Designing a nanobody against LURP-one-related 7

The target is Protein LURP-one-related 7 from Arabidopsis thaliana. The site spans strands, loops and the end of a helix, mixing hydrophobic patches with many lysines and arginines.

Target sequence: MADSETPYHPDPEDLRRIPVDLFASKKLPGLSSGDLGFADSSEHLVFILRKSSSSLKSLLDSSGVPLFSISRLHNGVWELHKGDVEKRKDLVLTVKRTSKRFSKTESEVSFAGESSENLVIKGVPFQKSCTIYSQDSIVAQTSLMYKLRQIYVGRSKFRLTIFPGSIDHSLVVAMVAIFLQG

Starting nanobody: ELQLVESGGGLVQAGGSLTVSCAASGFTFDDYAMGWSRQAPGKERELVAGITSGGSTYYADTVKGRFTISRDNAKNTLYLQMNSLKPEDTAMYYCAADQLWGSDYSEFDYWGQGTQVTVSG

Numbering is sequential along each chain, not by antibody convention. Initially, the binder's CDR2 lies against target Pro125, Phe126 and Gln181, its CDR3 reaches target Leu36, and its acidic residues pair with target Lys26, Lys51 and Lys128.

Every verdict on binding is computed from a predicted structure, and nothing is measured. Each trial modifies the baseline, the best design so far, and is compared with it.

1. Q: What do L100I and S103E do in CDR3? A: Predicted affinity falls sharply. In the baseline, binder Leu100 rests on target Leu36, while Ser103 grazes target Phe126, Gln127 and Lys128. The variant cannot be placed reliably on the target, so contacts cannot explain the loss, and neither substitution can be singled out.

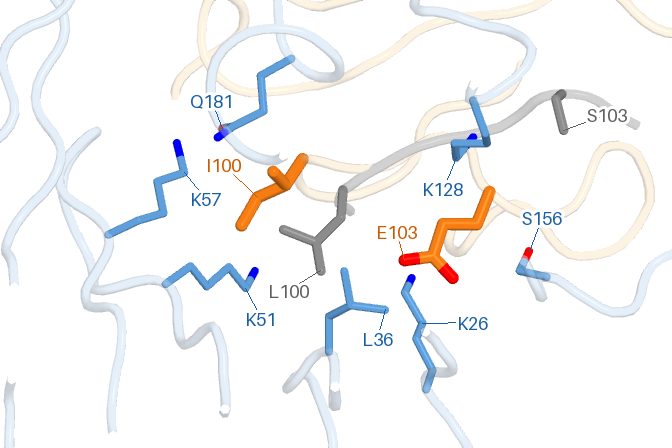
L100I and S103E, with old side chains gray, new ones orange, and target residues including Leu36 and Lys128 blue. These views use one predicted model apiece and draw its polar contacts as dashes; the description keeps to bonds found in a majority of the models.

2. Q: How does T57I fare in CDR2? A: Predicted affinity holds about level. Binder Thr57 only skims the target loop around Phe102, and Ile57 hydrogen-bonds to target Ser103. That bond uses the binder's backbone, suggesting that the greasier side chain adds little. The baseline stays.

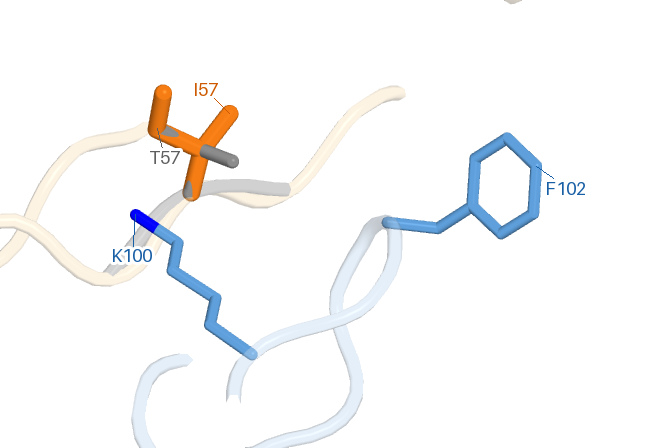
T57I with target Lys100 and Phe102.

3. Q: What happens with L100W and W101F in CDR3? A: Predicted affinity rises greatly, and both enter the baseline. Where binder Leu100 met only target Leu36, Trp100 also lies against Lys26, Asp35, Leu49, Arg50, Lys51 and Lys57, and hydrogen-bonds to the Gly34 backbone. Binder Trp101 touched target Leu36 and Lys128, whereas Phe101 settles among Leu36, Phe158, Ala177, Leu180 and Gln181. The broad indole probably suits the long carbon stems of the basic residues, and the smaller phenyl ring a hydrophobic pocket, but the credit belongs to the pair.

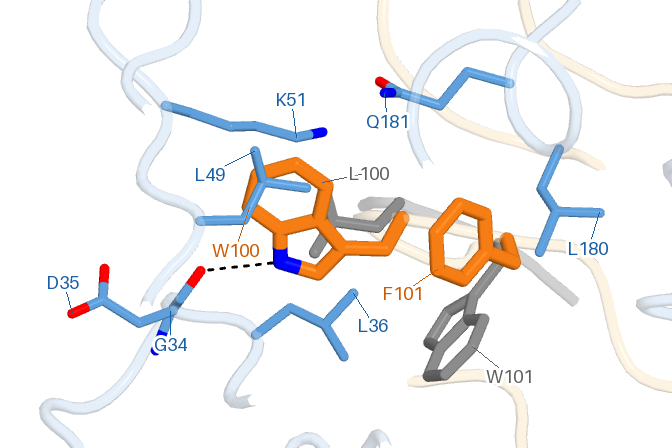
L100W and W101F with target Gly34, Leu36, Leu49, Lys51 and Leu180.

4. Q: What about S53H in CDR2 with D98Y in CDR3? A: The pair underperforms in silico. Binder His53 bonds to target Arg72 and Gln181, much as serine did. Binder Tyr98 leans on target Phe126 but gives up Asp98's salt bridge to target Lys26. Removing an acid from this basic site may be the cost, although neither substitution is tested alone.

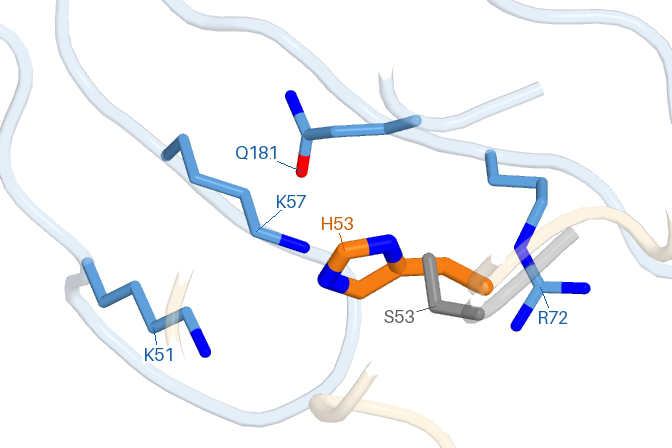
S53H with target Lys51, Lys57, Arg72 and Gln181.

5. Q: How does Y105S in CDR3 affect the design? A: Predicted affinity increases, making this the baseline. Binder Tyr105 lay against target Arg155, while Ser105 has no lasting partner. Elsewhere, binder Phe101 picks up target Lys128. These contacts do not readily explain the gain, though shedding a bulky ring may let the loop settle more comfortably.

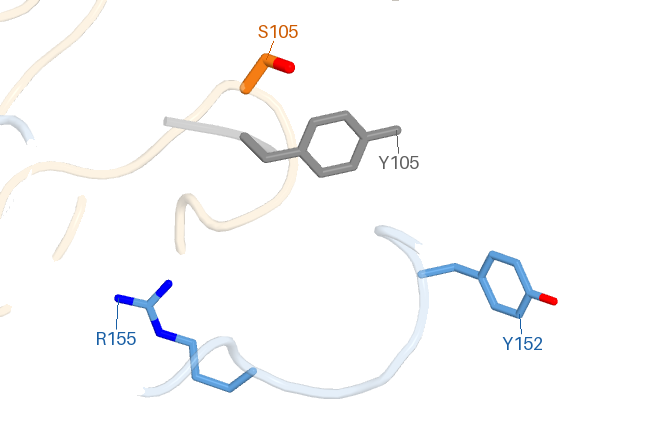
Y105S with target Tyr152 and Arg155.

6. Q: What comes of G35A in CDR1 with E107D in CDR3? A: Predicted affinity is essentially unchanged, and the baseline stands. Binder Ala35 just reaches target Phe126, where glycine made no stable contact. Binder Glu107 touched target Ser156, and the shorter Asp107 adds a bond to its backbone and contact with Arg155. Losses elsewhere may offset these gains.

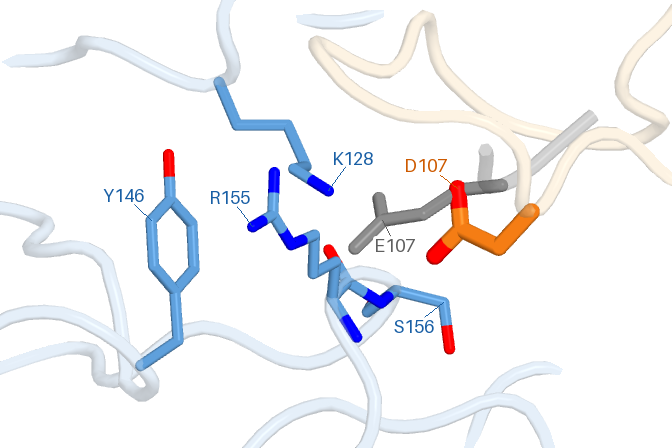
E107D with target Lys128, Tyr146, Arg155 and Ser156.

7. Q: What does D104W do in CDR3? A: It performs about like the baseline in silico and is not adopted. Binder Asp104 had no regular partner, whereas Trp104 bonds to the target Gln127 backbone and spreads over a patch including Lys128, Leu144, Tyr146 and Phe158. Covering more surface does not guarantee higher predicted affinity.

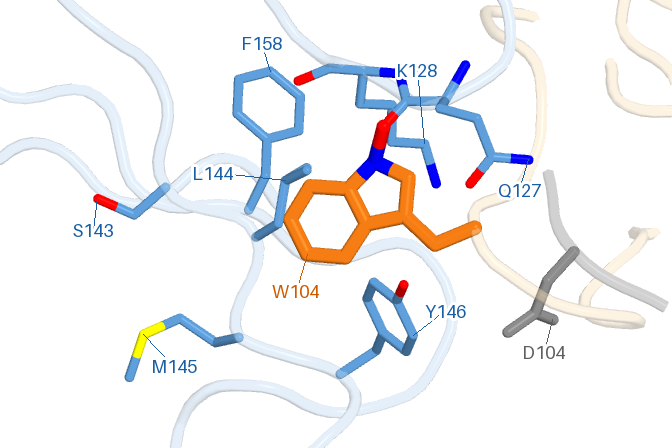
D104W with target Gln127, Lys128, Leu144, Tyr146 and Phe158.

8. Q: And D104W alongside the CDR1 substitutions F27R and G35A? A: Predicted affinity hardly moves, leaving the baseline in place. Neither phenylalanine nor arginine at binder position 27 engages the target consistently, and Ala35 only brushes target Phe126. Binder Trp104 again reaches target Gln127 and Leu144, with a smaller footprint this time.

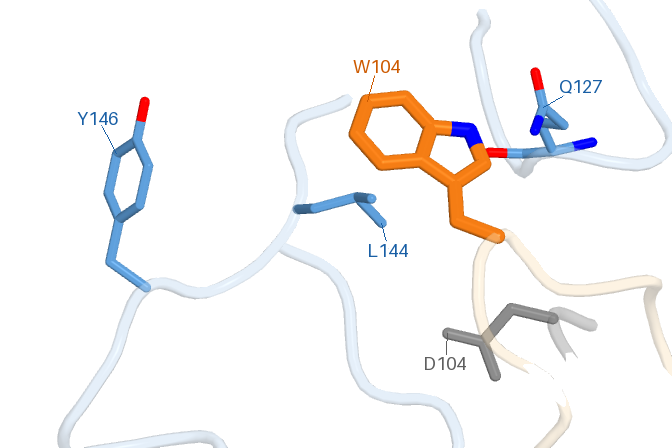
D104W with target Gln127, Leu144 and Tyr146.

9. Q: How do two added acids, S53E and S103E, fare? A: The result is roughly a tie in silico, so neither is kept. Replacing neutral serines, binder Glu53 forms salt bridges with target Lys57 and Arg72, and Glu103 with target Lys128 and Lys157. However, binder Asp31 loses its own bridge to Lys57. Trading partners, and the cost of stripping water from charges, may cancel the benefit.

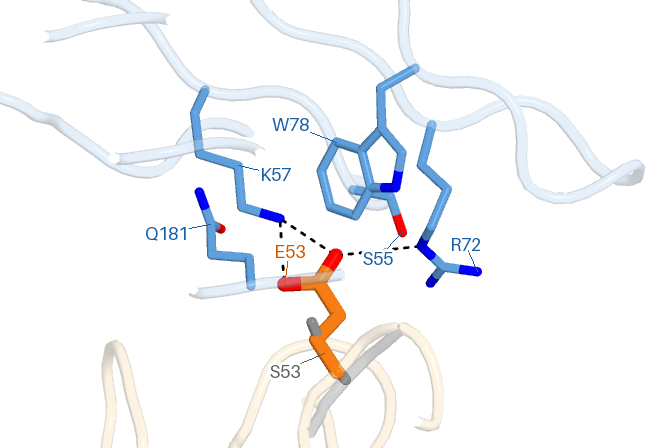
S53E with target Lys57, Arg72, Trp78 and Gln181.

10. Q: What happens when G35A, S53E, D104W and S106G are combined? A: Predicted affinity rises slightly, and all four join the baseline. Binder Glu53 adds salt bridges to target Lys57 and Arg72, while Trp104, unlike aspartate, covers target Gln127, Lys128, Leu144 and Phe158. Binder Ala35 skims target Phe126. Gly106, like the serine it replaces, makes no lasting contact, though it may help CDR3 bend. The small gain cannot be assigned to any one substitution.

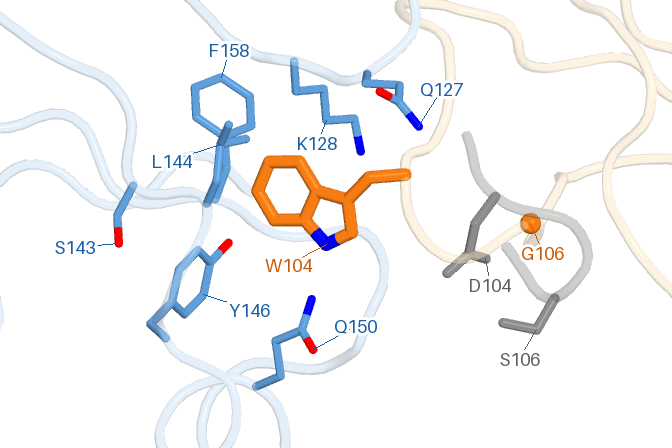
D104W and S106G, with the old binder laid onto the new pose, near target Gln127, Lys128, Leu144 and Phe158.

11. Q: What is the effect of S103V alone? A: Predicted affinity decreases. In this baseline, binder Ser103 shares a backbone-to-backbone hydrogen bond with target Phe126. Val103 loses it and only grazes target Phe126 and Lys128. Valine branches close to the backbone, which may disfavor the loop shape that the bond requires.

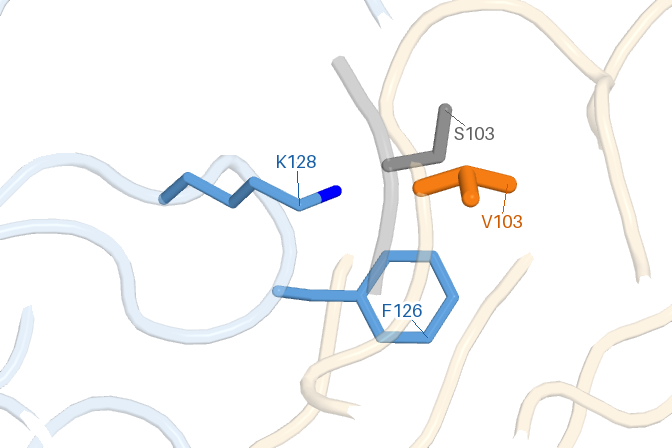
S103V with target Phe126 and Lys128.

12. Q: How do F27R, S103L and E107D perform together? A: They underperform in silico. Binder Leu103 touches target Lys128 and Arg155 but lacks the bond to Phe126, and binder Leu47 and Thr52 also lose their hold on that ring. Binder Asp107 exchanges contact with target Arg155 for a bond to the Ser156 backbone, while Arg27 stays unengaged. Disruption around Phe126 is a plausible cause.

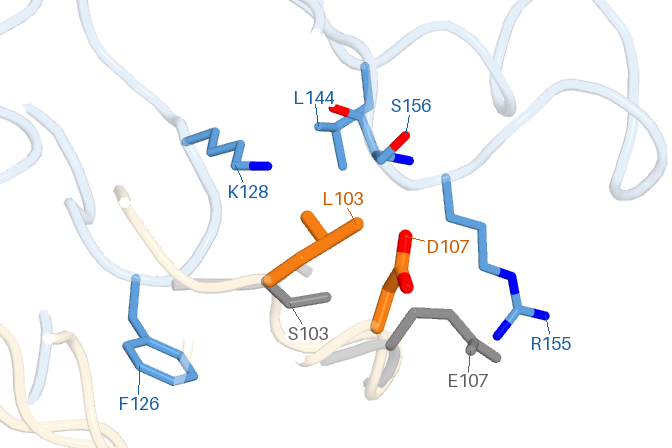
S103L and E107D with target Phe126, Lys128, Arg155 and Ser156.

13. Q: What follows from D31Q in CDR1 with Q99S and W100H in CDR3? A: Predicted affinity falls. Binder Gln31 and Ser99 still touch target Lys51, as their predecessors did. Binder His100 keeps most of tryptophan's partners but loses Lys51. Farther away, binder Glu53 loses its bridge to target Arg72, and Ser103 its bond to target Phe126. The smaller ring or the lost acid may shift the fit, but their effects cannot be separated.

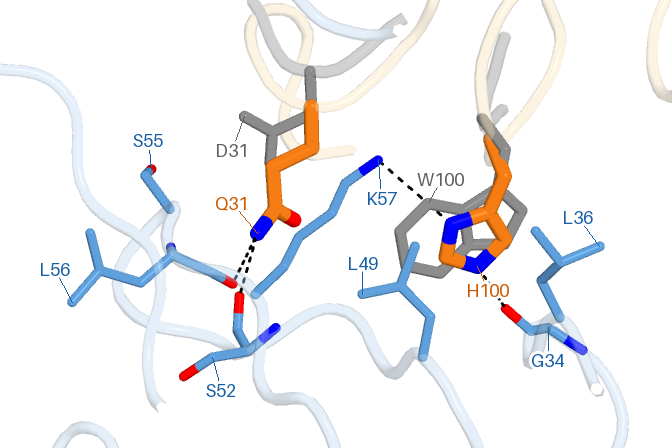
W100H and D31Q with target Gly34, Leu36, Leu49, Ser55 and Lys57.

14. Q: What do F27R, S103R and E107D produce? A: Predicted affinity stays about the same, and the baseline is retained. Binder Arg103 preserves serine's backbone bond to target Phe126 and adds bonds to Gln127 and Lys128. Binder Asp107 lets go of target Arg155, and Arg27 has no stable partner. Only position 103 differs from trial 12, so arginine is better tolerated than leucine here.

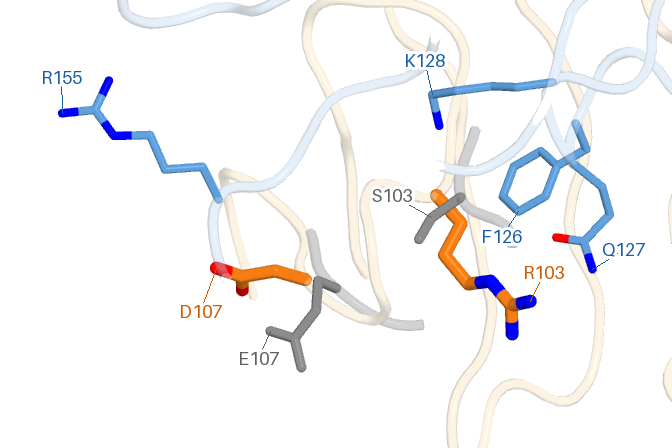
S103R and E107D with target Phe126, Gln127, Lys128 and Arg155.

15. Q: And F27R and E107D with S103T? A: This version underperforms the baseline in silico. Binder Thr103, branched like valine, loses the bond to target Phe126. Binder Asp107 gains a salt bridge to target Arg155 and Arg27 remains idle, while CDR2 loses bonds to target Arg72, Arg97 and Gln181. On this baseline, every position 103 variant lacking the Phe126 bond fares worse, suggesting that the bond or its loop shape matters.

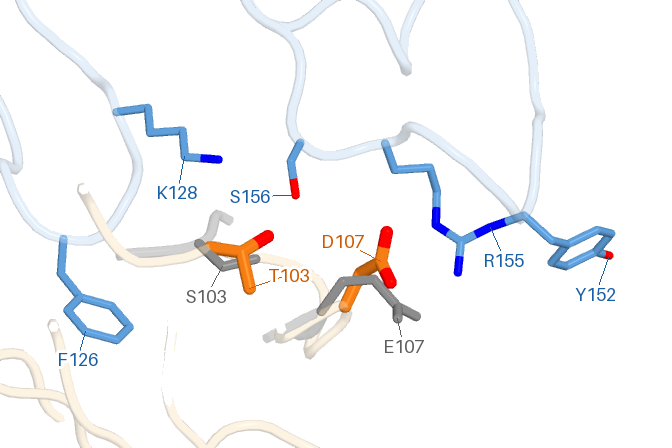
E107D and S103T with target Phe126, Lys128, Arg155 and Ser156.

The best design comes from trial 10 and carries G35A, S53E, L100W, W101F, D104W, Y105S and S106G. Its interface is modelled with confidence, and its predicted affinity is far above that of the start.

Final nanobody: ELQLVESGGGLVQAGGSLTVSCAASGFTFDDYAMAWSRQAPGKERELVAGITEGGSTYYADTVKGRFTISRDNAKNTLYLQMNSLKPEDTAMYYCAADQWFGSWSGEFDYWGQGTQVTVSG

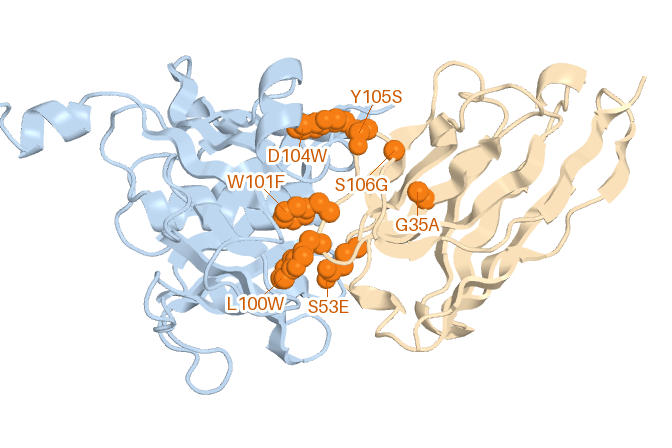
The final complex, with the target pale blue, the binder pale orange, and side chains that differ from the start as orange spheres.

What does this target want from a binder? The predictions favor, above all, an aromatic pair in CDR3: Trp100 against target Leu36, Leu49 and the surrounding lysines, and Phe101 in the pocket by target Phe158 and Leu180. Around target Phe126, the favored design places Leu47, Thr52, Tyr58 and Phe108, with a residue at 103 that keeps the backbone bond, as serine and arginine do. Its Asp98 and Asp109 pair with target Lys26, and serine is preferred to tyrosine at binder position 105. Binder Glu53 and Trp104 fit the site, but appear in a gain only as part of a combination, and that gain is slight.

The predictions disfavor valine at binder position 103, along with combinations that put leucine or threonine there, place isoleucine or histidine at 100, or remove the acid at 98. Extra contacts and salt bridges alone often leave predicted affinity where it was.